# An antibody Fv against the surface of TsaE

The antibody covered a patch of TsaE in which acidic side chains lay beside a partly hydrophobic loop, with helix and strand residues around the edge. This gammaproteobacterial protein takes part in making threonylcarbamoyladenosine, a tRNA modification.

Target sequence: MSEPEAFHTTTEAETLALGKKLAARLSDGGIVYLSGDLGVGKTTLVRGLLRALGFAGRVKSPSYGLIESYEVDGLAVHHLDLYRLGHGEEIAYLGLEDLIDEGTLLLIEWPERGEGWLPTADWLIHIDDHAGEGQRRIRLEANARSD

Starting Fv: VH: DVQLQESGPSLVKPSQTLSLTCSVTGDSISSKQWSWIRKFPGNRLEYMGYVFKDGITVYNPSLKSRISITRDTSKNQYYLDLNSVTTEDTATYYCANLRRHYWGQGTLVTVSA VL: DIVLTQSPATLSVTPGNSVSLSCRASQSVNGFLHWYQQKSHESPRLLIKYASTRLSGIPSRFRGRGRGTRFRLSINSVETEDFGMYFCQQDFERPPTFGGGTKLEIK

Co-folded model of the target and the binder:
């Protein structure tokens, strides 16, 4: 059984730096669910991860387009933000199976909006401000659930 | 090029632990995730479990109390232990990386008194 | 677990003819369905990933299609090298599961 690894950050810079730690785990690809309330730092963590993987360009939020895609040294990275998803079945029209390859990293914010329509994640990240204003608790776990 | 090679006993007695080794060449096992898959007589395939890059494991629930997947990064090997075997565990065992489509050659393990 | 049911269990064909193999899932796997070939004494070989995408080096006579619960692998103008076992596999939900296989044999 895996035990969740927990991190605490107090600044945006610290959240960016956490993305670097995750890069080593995710450089071979996989599916990551990022959960947490609006504004807790999910996109900042994604920016840090992309930088650590070697992406040098501007990292954009996929707000209205749902997906922003990047390529870094043969790793395709698709950043999804499902916050504005109307219905889960809209995911079928995103064509995720057309995007995923052996060198694909799929980063999904607000995965609960797509419940029933998303493939099982390899990694689960939850961010909350449980430690008070300005502080974040980030819990990282390999998805060890078999269901 | 990445190559996977299974090794271990071909015969195991009931109630014993089945132990197999996968030797990996052409890549570091700490850079990828690795799995065990078995094929029963009659061609039924079963995913057994994975070990991730950081050593965390995910097992098929049908095996959860009997299976252990471990690794030794200094030897570039990962291992399968399956406890308390019965004749129903007779199968060809493969080491694999399903994401990269690597498969070993497979090794037949017979469980018999 | 998601059960994959393949049919027929055995398919006898004369080289040059075309065949279609079926895989049915017990619940939707969307497009997360893959096709393997396995010849005697060999490891499984992935042919089609994500329902319809051929891997590099796989002949164009192999074509996959389907979504949800029903999938097909077509082989146009079967060649003698195509005989063997064919398995579908899903990785939409854990654990990944495999179909029972279809044996393609010479008529």
């Amino acid at each position: 059984m895996s035990e969740p690894e927990a991190f605490h950050t107090t600044t945006e810079a610290e959240t960016l730096a956490l993305g670097k730690k995750l890069a080593a785990r995710l450089s071979d690809g996989g599916i990551v669910y990022l959960s947490g309330d609006l504004g807790v730092g999910k996109t900042t963590l994604v920016r840090g991860l992309l930088r650590a993987l070697g992406f040098a360009g501007r990292v954009k939020s996929p707000s209205y387009g749902l997906i922003e895609s990047y390529e870094v040294d043969g790793l395709a990275v698709h950043h999804l933000d499902l916050y504005r998803l109307g219905h889960g079945e809209e995911i079928a029209y995103l064509g995720l199976e057309d995007l995923i390859d052996e060198g694909t990293l799929l980063l999904i914010e607000w995965p609960e909006r797509g419940e029933g329509w998303l493939p099982t994640a390899d990694w689960l990240i939850h961010i909350d401000d449980h430690a008070g204003e300005g502080q974040r608790r980030i819990r990282l776990e390999a998805n060890a659930r078999s269901d | 090029d990445v190559q996977l090679q299974e090794s271990g006993p071909s015969l195991v007695k009931p109630s014993q632990t089945l132990s197999l080794t996968c030797s990996v060449t052409g890549d570091s096992i700490s850079s990828k995730q690795w799995s065990w898959i078995r094929k029963f007589p009659g061609n039924r395939l079963e995913y057994m479990g994975y070990v991730f890059k950081d050593g965390i494991t995910v097992y098929n629930p049908s095996l959860k109390s009997r299976i252990s997947i471990t690794r030794d990064t200094s030897k570039n090997q990962y291992y399968l232990d399956l406890n308390s075997v019965t004749t129903e565990d007779t199968a060809t065992y493969y080491c694999a990386n399903l994401r990269r489509h690597y498969w070993g050659q497979g090794t037949l393990v017979t469980v018999s008194a | 677990d998601i059960v994959l049911t393949q049919s027929p269990a055995t398919l006898s064909v004369t080289p040059g003819n075309s065949v279609s193999l079926s895989c049915r899932a017990s619940q939707s796997v969307n497009g997360f369905l893959h096709w393997y070939q396995q010849k005697s004494h060999e490891s499984p070989r992935l042919l089609i990933k994500y329902a319809s995408t051929r891997l590099s080096g796989i002949p164009s006579r192999f074509r996959g299609r389907g979504r949800g619960t029903r999938f097909r692998l077509s082989i146009n103008s079967v060649e003698t090298e195509d005989f063997g076992m064919y398995f579908c596999q899903q990785d939409f939900e854990r654990p990944p599961t495999f179909g029972g296989g279809t044996k393609l044999e010479i008529k």

Numbering runs sequentially along each chain, without a standard antibody scheme. Initially, the heavy chain faced target Arg25, Asp28 and Asp122, while the light chain covered Glu97, Ile100 and the loop from Trp117 to Thr120. All structures and binding outcomes here were computed, and none was checked by experiment.

## The heavy-chain and light-chain loops

Step 1 combined heavy-chain Ser31Asn, Asp54Glu and His101Gly, and in terms of predicted binding it was a long way behind the starting design. Asp54 had formed a salt bridge with target Arg25 and rested against Trp123, while Ser31 and His101 only grazed Asp28 and Glu102. The variant could not be placed reliably on the target, and no single replacement could be blamed.

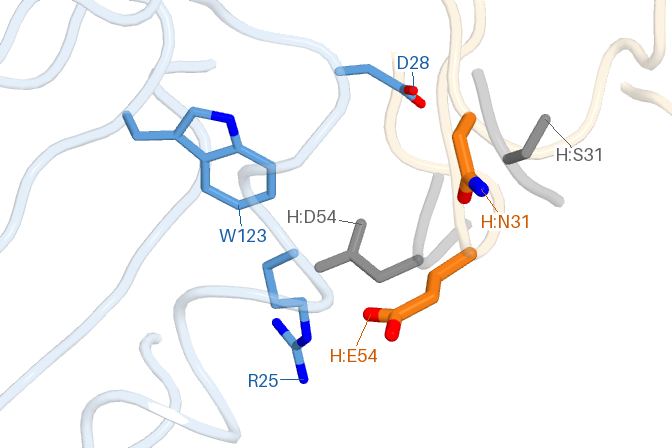
Heavy-chain Asp54Glu and Ser31Asn near target Arg25, Asp28 and Trp123, with old side chains gray, new ones orange and target residues blue. The close-ups each come from a single predicted structure, whose polar contacts are dashed; a bond that most other predictions lack is treated as absent in the text.

Step 2 introduced light-chain Glu93Arg, and predicted affinity rose. The glutamate had scarcely reached target Thr120, whereas the arginine hydrogen-bonded to the Leu118 backbone. Arginine can donate to a backbone carbonyl, as a carboxylate cannot, and its charge probably suited this acidic surface. Although heavy-chain Lys32 lost its salt bridge to target Asp28, the variant became the current lead.

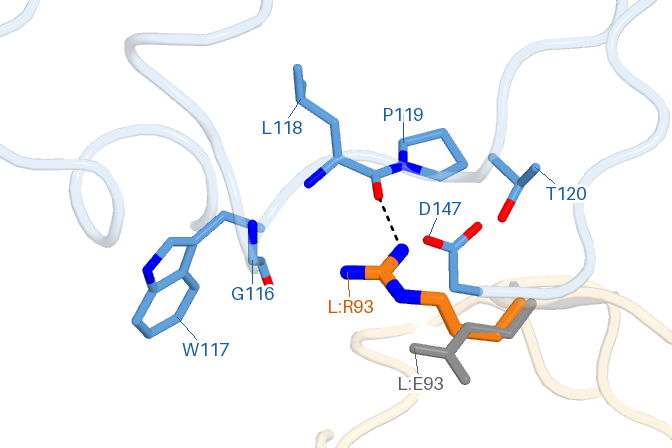
Light-chain Glu93Arg beside the target's Gly116–Thr120 loop and Asp147.

In step 3, carrying heavy-chain Ser31Gly and Lys53Arg with light-chain Phe92Tyr, the binder was predicted to attach far less firmly. Lys53 had hydrogen-bonded to target Ser27 and the Ala24 backbone, and Phe92 had lain against Trp117, Leu118 and Pro119. No trustworthy complex emerged, so the new contacts were unknown and the replacements were dropped.

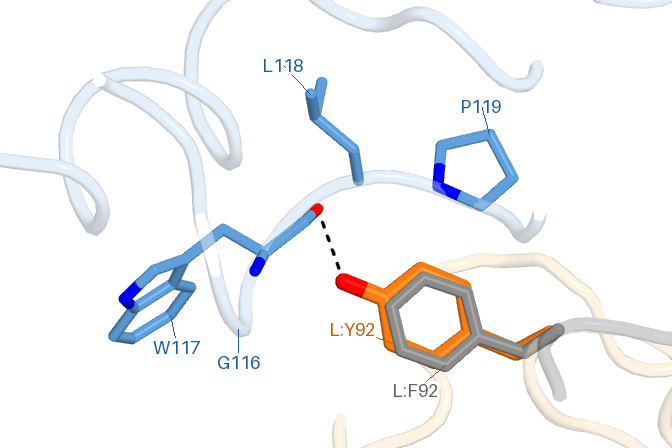
Light-chain Phe92Tyr with target Gly116, Trp117, Leu118 and Pro119.

For light-chain Asn30Val, in step 4, binding was expected to be stronger than the current lead's, and the replacement was kept. Valine gave up the asparagine's hydrogen bond to the target Trp117 backbone and only brushed Trp117 and Glu97, which hardly explained the gain. Shifts elsewhere may have helped: heavy-chain Lys32 recovered its salt bridge to target Asp28, and light-chain Arg94 reached the Arg145 backbone.

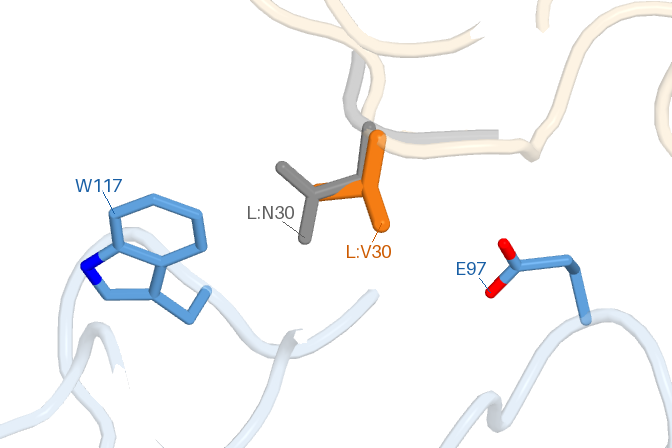
Light-chain Asn30Val near target Glu97 and Trp117.

## Aromatic side chains in CDR-L2 and CDR-H2

The computed effect of step 5, light-chain Tyr50Phe, was essentially null. Either ring sat against target Glu97 and Ile100, suggesting that the hydroxyl contributed little. The current lead kept its tyrosine.

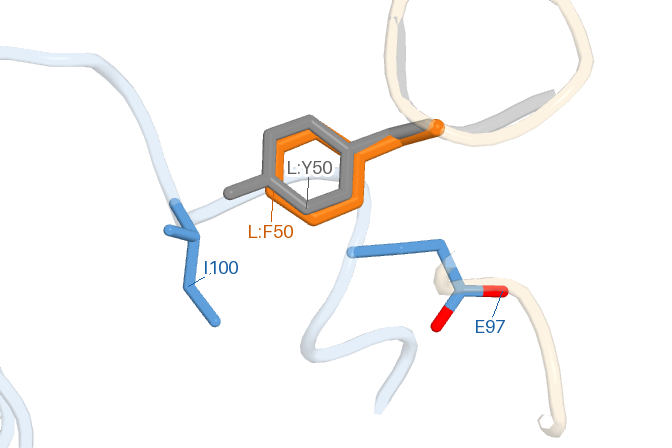
Light-chain Tyr50Phe with target Glu97 and Ile100.

In step 6, heavy-chain Phe52Pro was a setback for predicted binding and was discarded. The phenylalanine had rested on target Asp122 and Ala142, but proline made no lasting contact. Heavy-chain Lys32, Lys53 and Arg100 also lost polar links around target Arg25 and Asp28, so proline's constrained backbone may have disturbed the surrounding loops.

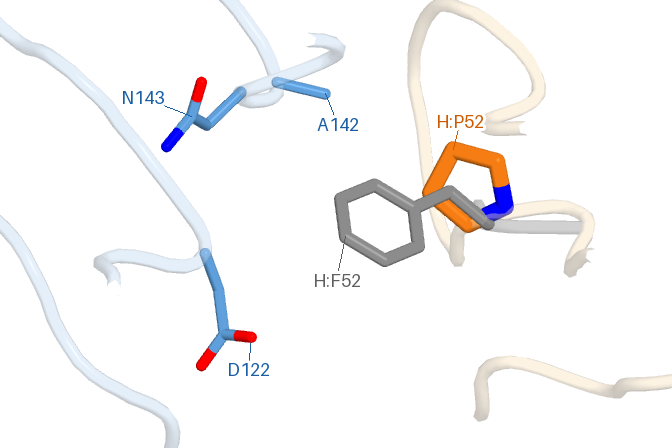
Heavy-chain Phe52Pro near target Asp122, Ala142 and Asn143.

## CDR-L3 and the target loop around Pro119

Step 7 paired heavy-chain Arg100His with light-chain Phe92Leu, and modelled affinity fell. Histidine hydrogen-bonded to target Asp28 but lacked the arginine's salt bridge. Leucine preserved contact with target Leu118, Pro119 and Thr120 but no longer reached Trp117. Either the lost charge or the smaller hydrophobic surface could have been responsible, and neither replacement was retained.

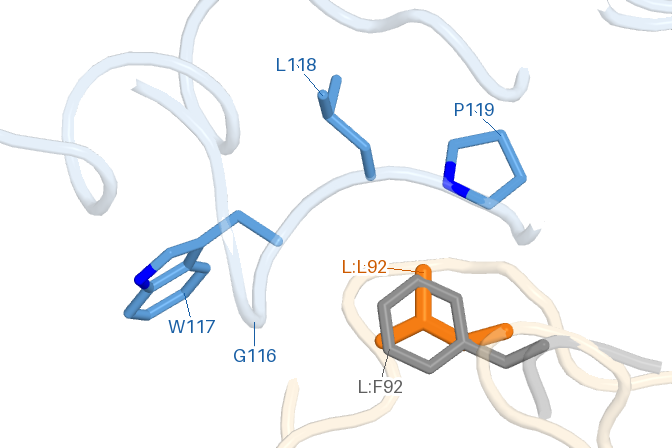
Light-chain Phe92Leu beside target Gly116 through Pro119.

Carrying light-chain Phe92Tyr alone, in step 8, the binder was predicted to hold the target much less firmly, and the current lead stood. Tyrosine kept the ring's packing and added hydrogen bonds to the backbone of target Gly116, Trp117 and Leu118, while heavy-chain His101 lost touch with Glu102. These contacts did not explain so large a drop, though burying a hydroxyl may have been costly. This replacement could by itself have accounted for step 3.

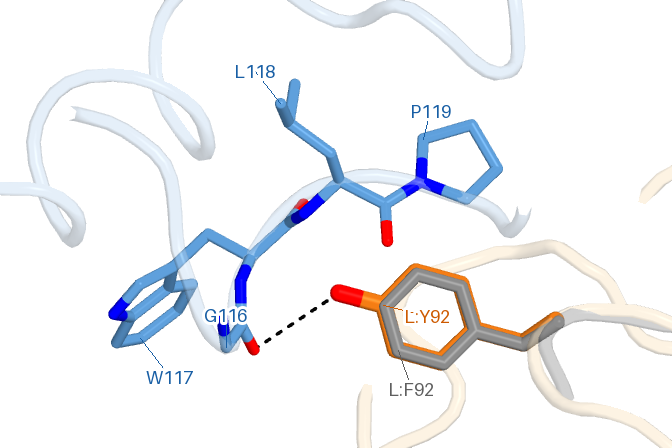
Light-chain Phe92Tyr with target Gly116, Trp117, Leu118 and Pro119.

For step 9, light-chain Pro95Tyr, the expectation was weaker binding than the current lead's. Proline had only skimmed target Ser146, and tyrosine found no stable partner. Next door, light-chain Arg93 lost its hydrogen bond to target Leu118, and Arg94 changed its contact with Thr120. The proline, which stayed, probably helped hold CDR-L3 in shape.

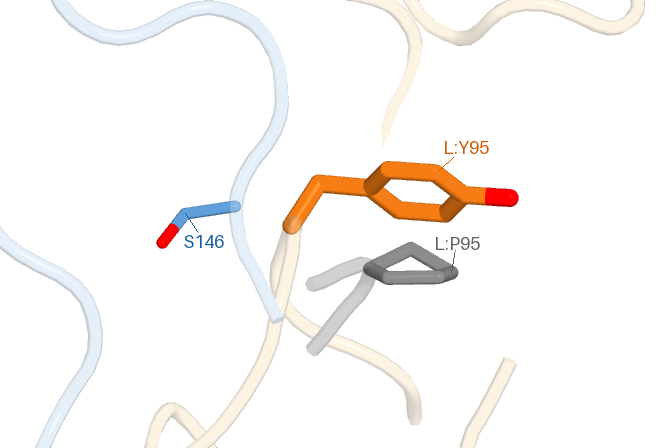
Light-chain Pro95Tyr near target Ser146.

Step 10 joined heavy-chain Asp54Asn to light-chain Phe92Gly and Arg94Asn, with a strongly unfavorable computed effect. Asp54 was by then a marginal contact, but the other replacements removed the ring against target Pro119 and the charge paired with Asp122. Those losses were plausible causes, although no reliable pose was available to examine. The variant was set aside.

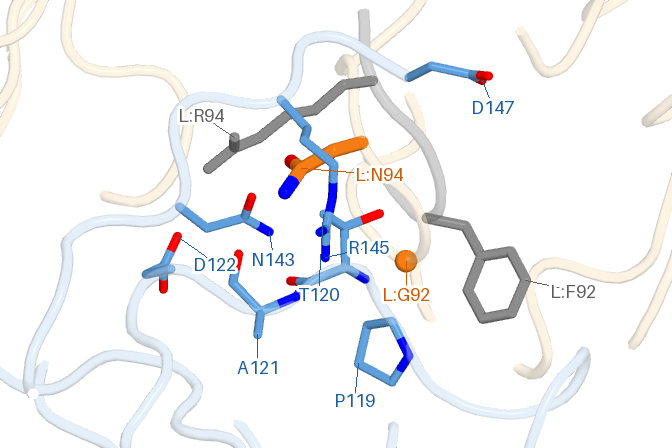
Light-chain Arg94Asn and Phe92Gly, laid onto the earlier design's pose, near target Pro119, Thr120, Asp122 and Asn143.

## The surface from Asp28 to Trp123

Step 11 brought together heavy-chain Lys32Arg and Gln33Arg with light-chain Tyr50Phe, and improved on the current lead in predicted binding. Arg32 maintained the salt bridge to target Asp28. Where Gln33 had hardly met target Asp122, Arg33 formed a salt bridge, displacing heavy-chain Arg99 from that role, and also made a backbone-mediated hydrogen bond with Asp28. Phe50 packed as the tyrosine had. Since Tyr50Phe alone had been neutral, the arginine pair was the likely source of the gain. All three replacements were carried forward.

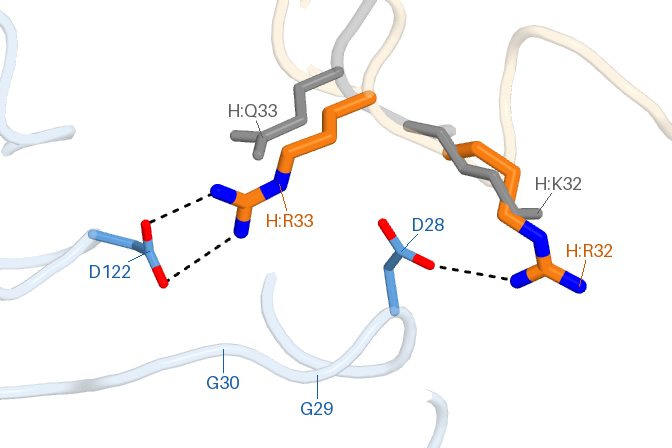
Heavy-chain Gln33Arg and Lys32Arg near target Asp28, Gly29, Gly30 and Asp122.

With light-chain Phe32Val and Phe92Tyr, in step 12, predicted affinity declined, and the pair was rejected. Phe32 had covered target Ile100 and Pro119, whereas the smaller valine contacted only Glu97. Tyr92 extended to Ile100, perhaps using the vacated space, but heavy-chain Arg32 and Arg33 lost bonds to target Asp28. Tyrosine had already fared poorly here, so the valine's share was uncertain.

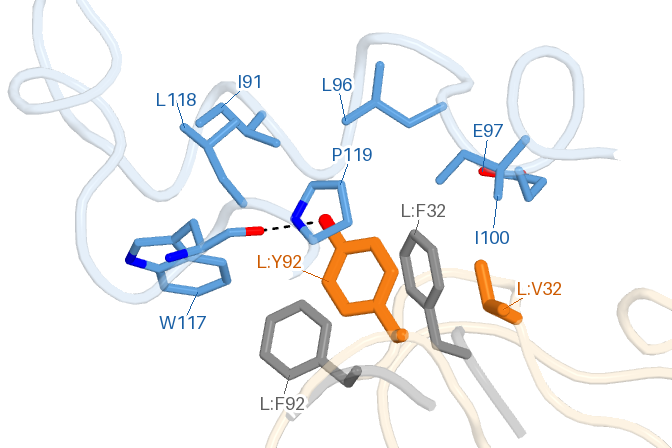
Light-chain Phe92Tyr and Phe32Val near target Glu97, Ile100, Trp117 and Pro119.

In step 13, bearing heavy-chain Phe52Glu and light-chain Val30His, the binder was modelled as attaching more firmly, and it became the current lead. Glu52 retained contact with target Trp123 but left Asp122 and Ala142, while heavy-chain Arg99 gained salt bridges to Asp28 and Asp122. His30 kept the valine's contact with target Trp117 and added a hydrogen bond to the Gly116 backbone, as suits a polar ring. Credit could not be divided, but an aromatic residue at heavy-chain position 52 was evidently dispensable in this setting.

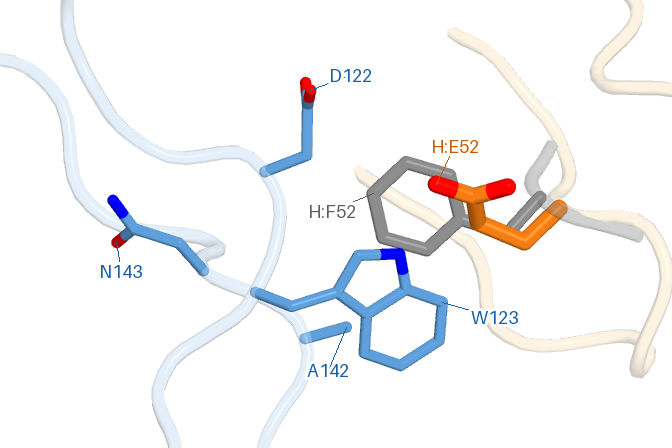
Heavy-chain Phe52Glu near target Asp122, Trp123, Ala142 and Asn143.

## CDR-H2 and the target helix at Arg25

For step 14, heavy-chain Ser31Arg, Lys53Val and Asp54Gly, expected binding was on par with the current lead's. Valine exchanged the lysine's hydrogen bonds to target Ala24 and Ser27 for packing against Arg25. Arg31 and Gly54 remained as peripheral as their predecessors. This edge appeared tolerant, but the set was not adopted.

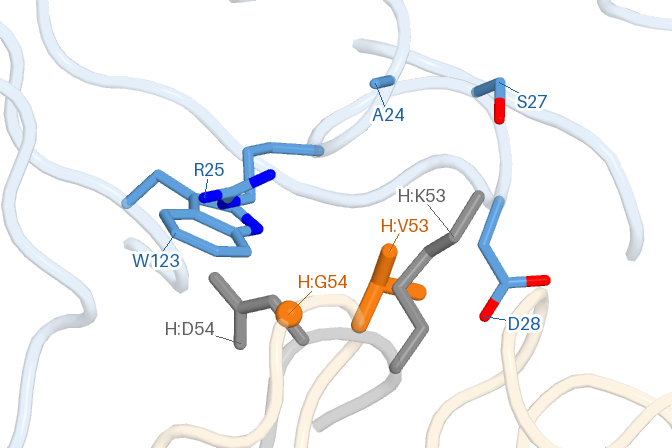
Heavy-chain Lys53Val and Asp54Gly near target Ala24, Arg25, Ser27 and Trp123.

Step 15 combined heavy-chain Ser31Arg and Lys53Val with light-chain Pro96Val, and its computed effect was negligible. Val53 again lacked the lysine's hydrogen bonds, this time leaning on target Asp28. Arg31 formed no salt bridge there, and neither residue at light-chain position 96 engaged the target. Positive charge that found no partner seemed to add little, and the current lead was unchanged.

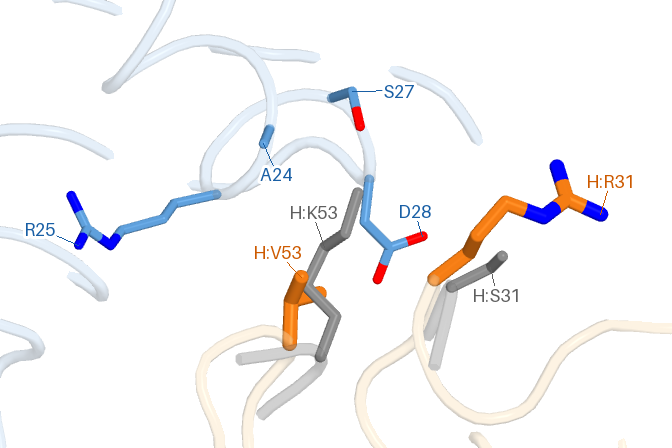
Heavy-chain Lys53Val and Ser31Arg near target Ala24, Arg25, Ser27 and Asp28.

In step 16, heavy-chain Asp54Gly alone was neither a gain nor a loss in predicted binding, and it was not kept. The aspartate had been in only faint contact with target Arg25 and Trp123, so there was probably little to lose. Glycine made no consistent contact, and heavy-chain Glu52 lay close to the like-charged target Asp28 without an evident net penalty.

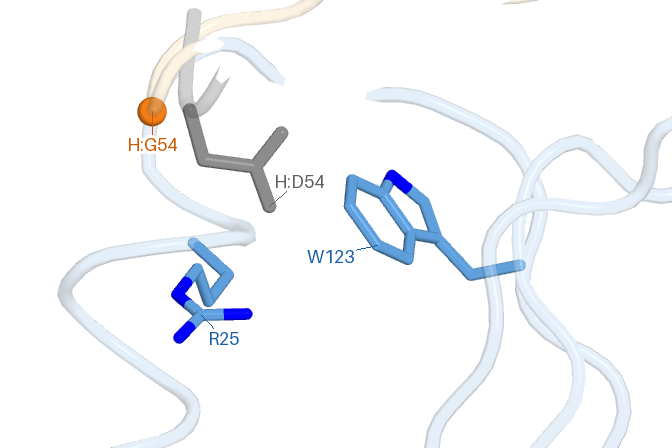
Heavy-chain Asp54Gly near target Arg25 and Trp123.

## The assembled interface

The best design came from step 13, with a confidently modelled interface and predicted binding far better than the start's. It differed by heavy-chain Lys32Arg, Gln33Arg and Phe52Glu, and light-chain Asn30His, Tyr50Phe and Glu93Arg.

Final Fv: VH: DVQLQESGPSLVKPSQTLSLTCSVTGDSISSRRWSWIRKFPGNRLEYMGYVEKDGITVYNPSLKSRISITRDTSKNQYYLDLNSVTTEDTATYYCANLRRHYWGQGTLVTVSA VL: DIVLTQSPATLSVTPGNSVSLSCRASQSVHGFLHWYQQKSHESPRLLIKFASTRLSGIPSRFRGRGRGTRFRLSINSVETEDFGMYFCQQDFRRPPTFGGGTKLEIK

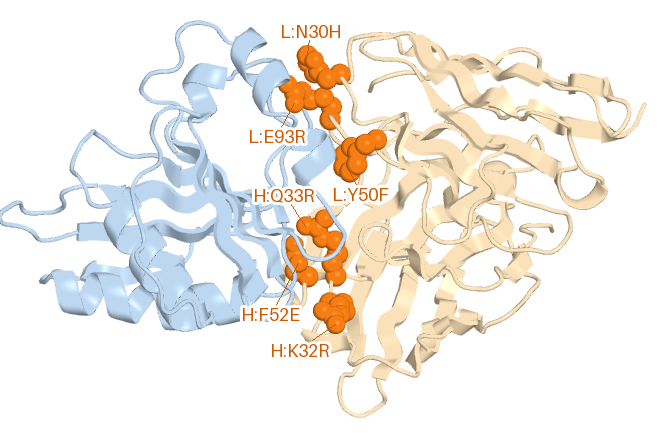
The whole final complex, with the target pale blue, the binder pale orange and side chains that differ from the start as orange spheres.

The predictions favored positive side chains placed within reach of the target's carboxylates. Heavy-chain Arg32, Arg33, Arg99 and Arg100, together with light-chain Arg94, surrounded target Asp28 and Asp122, while the light-chain framework residues Lys49 and Arg67 paired with Asp101 and Glu97.

Over target Ile100 and Trp117–Pro119, they favored aromatic packing: phenylalanine at light-chain positions 32 and 92, and either phenylalanine or tyrosine at 50. Hydrogen-bonding side chains at light-chain 30 and 93 met that target loop's exposed backbone in the best design, although valine had also served at 30. Heavy-chain positions 31, 53 and 54 tolerated some replacements without a predicted benefit.

The clearest things to avoid were tyrosine at light-chain 92, tyrosine in place of light-chain Pro95, and proline at heavy-chain 52. Shrinking light-chain Phe32 or Phe92, or removing light-chain Arg94 or heavy-chain Arg100, was also disfavored, though only in combinations. Extra hydrogen bonds alone did not ensure better predicted binding.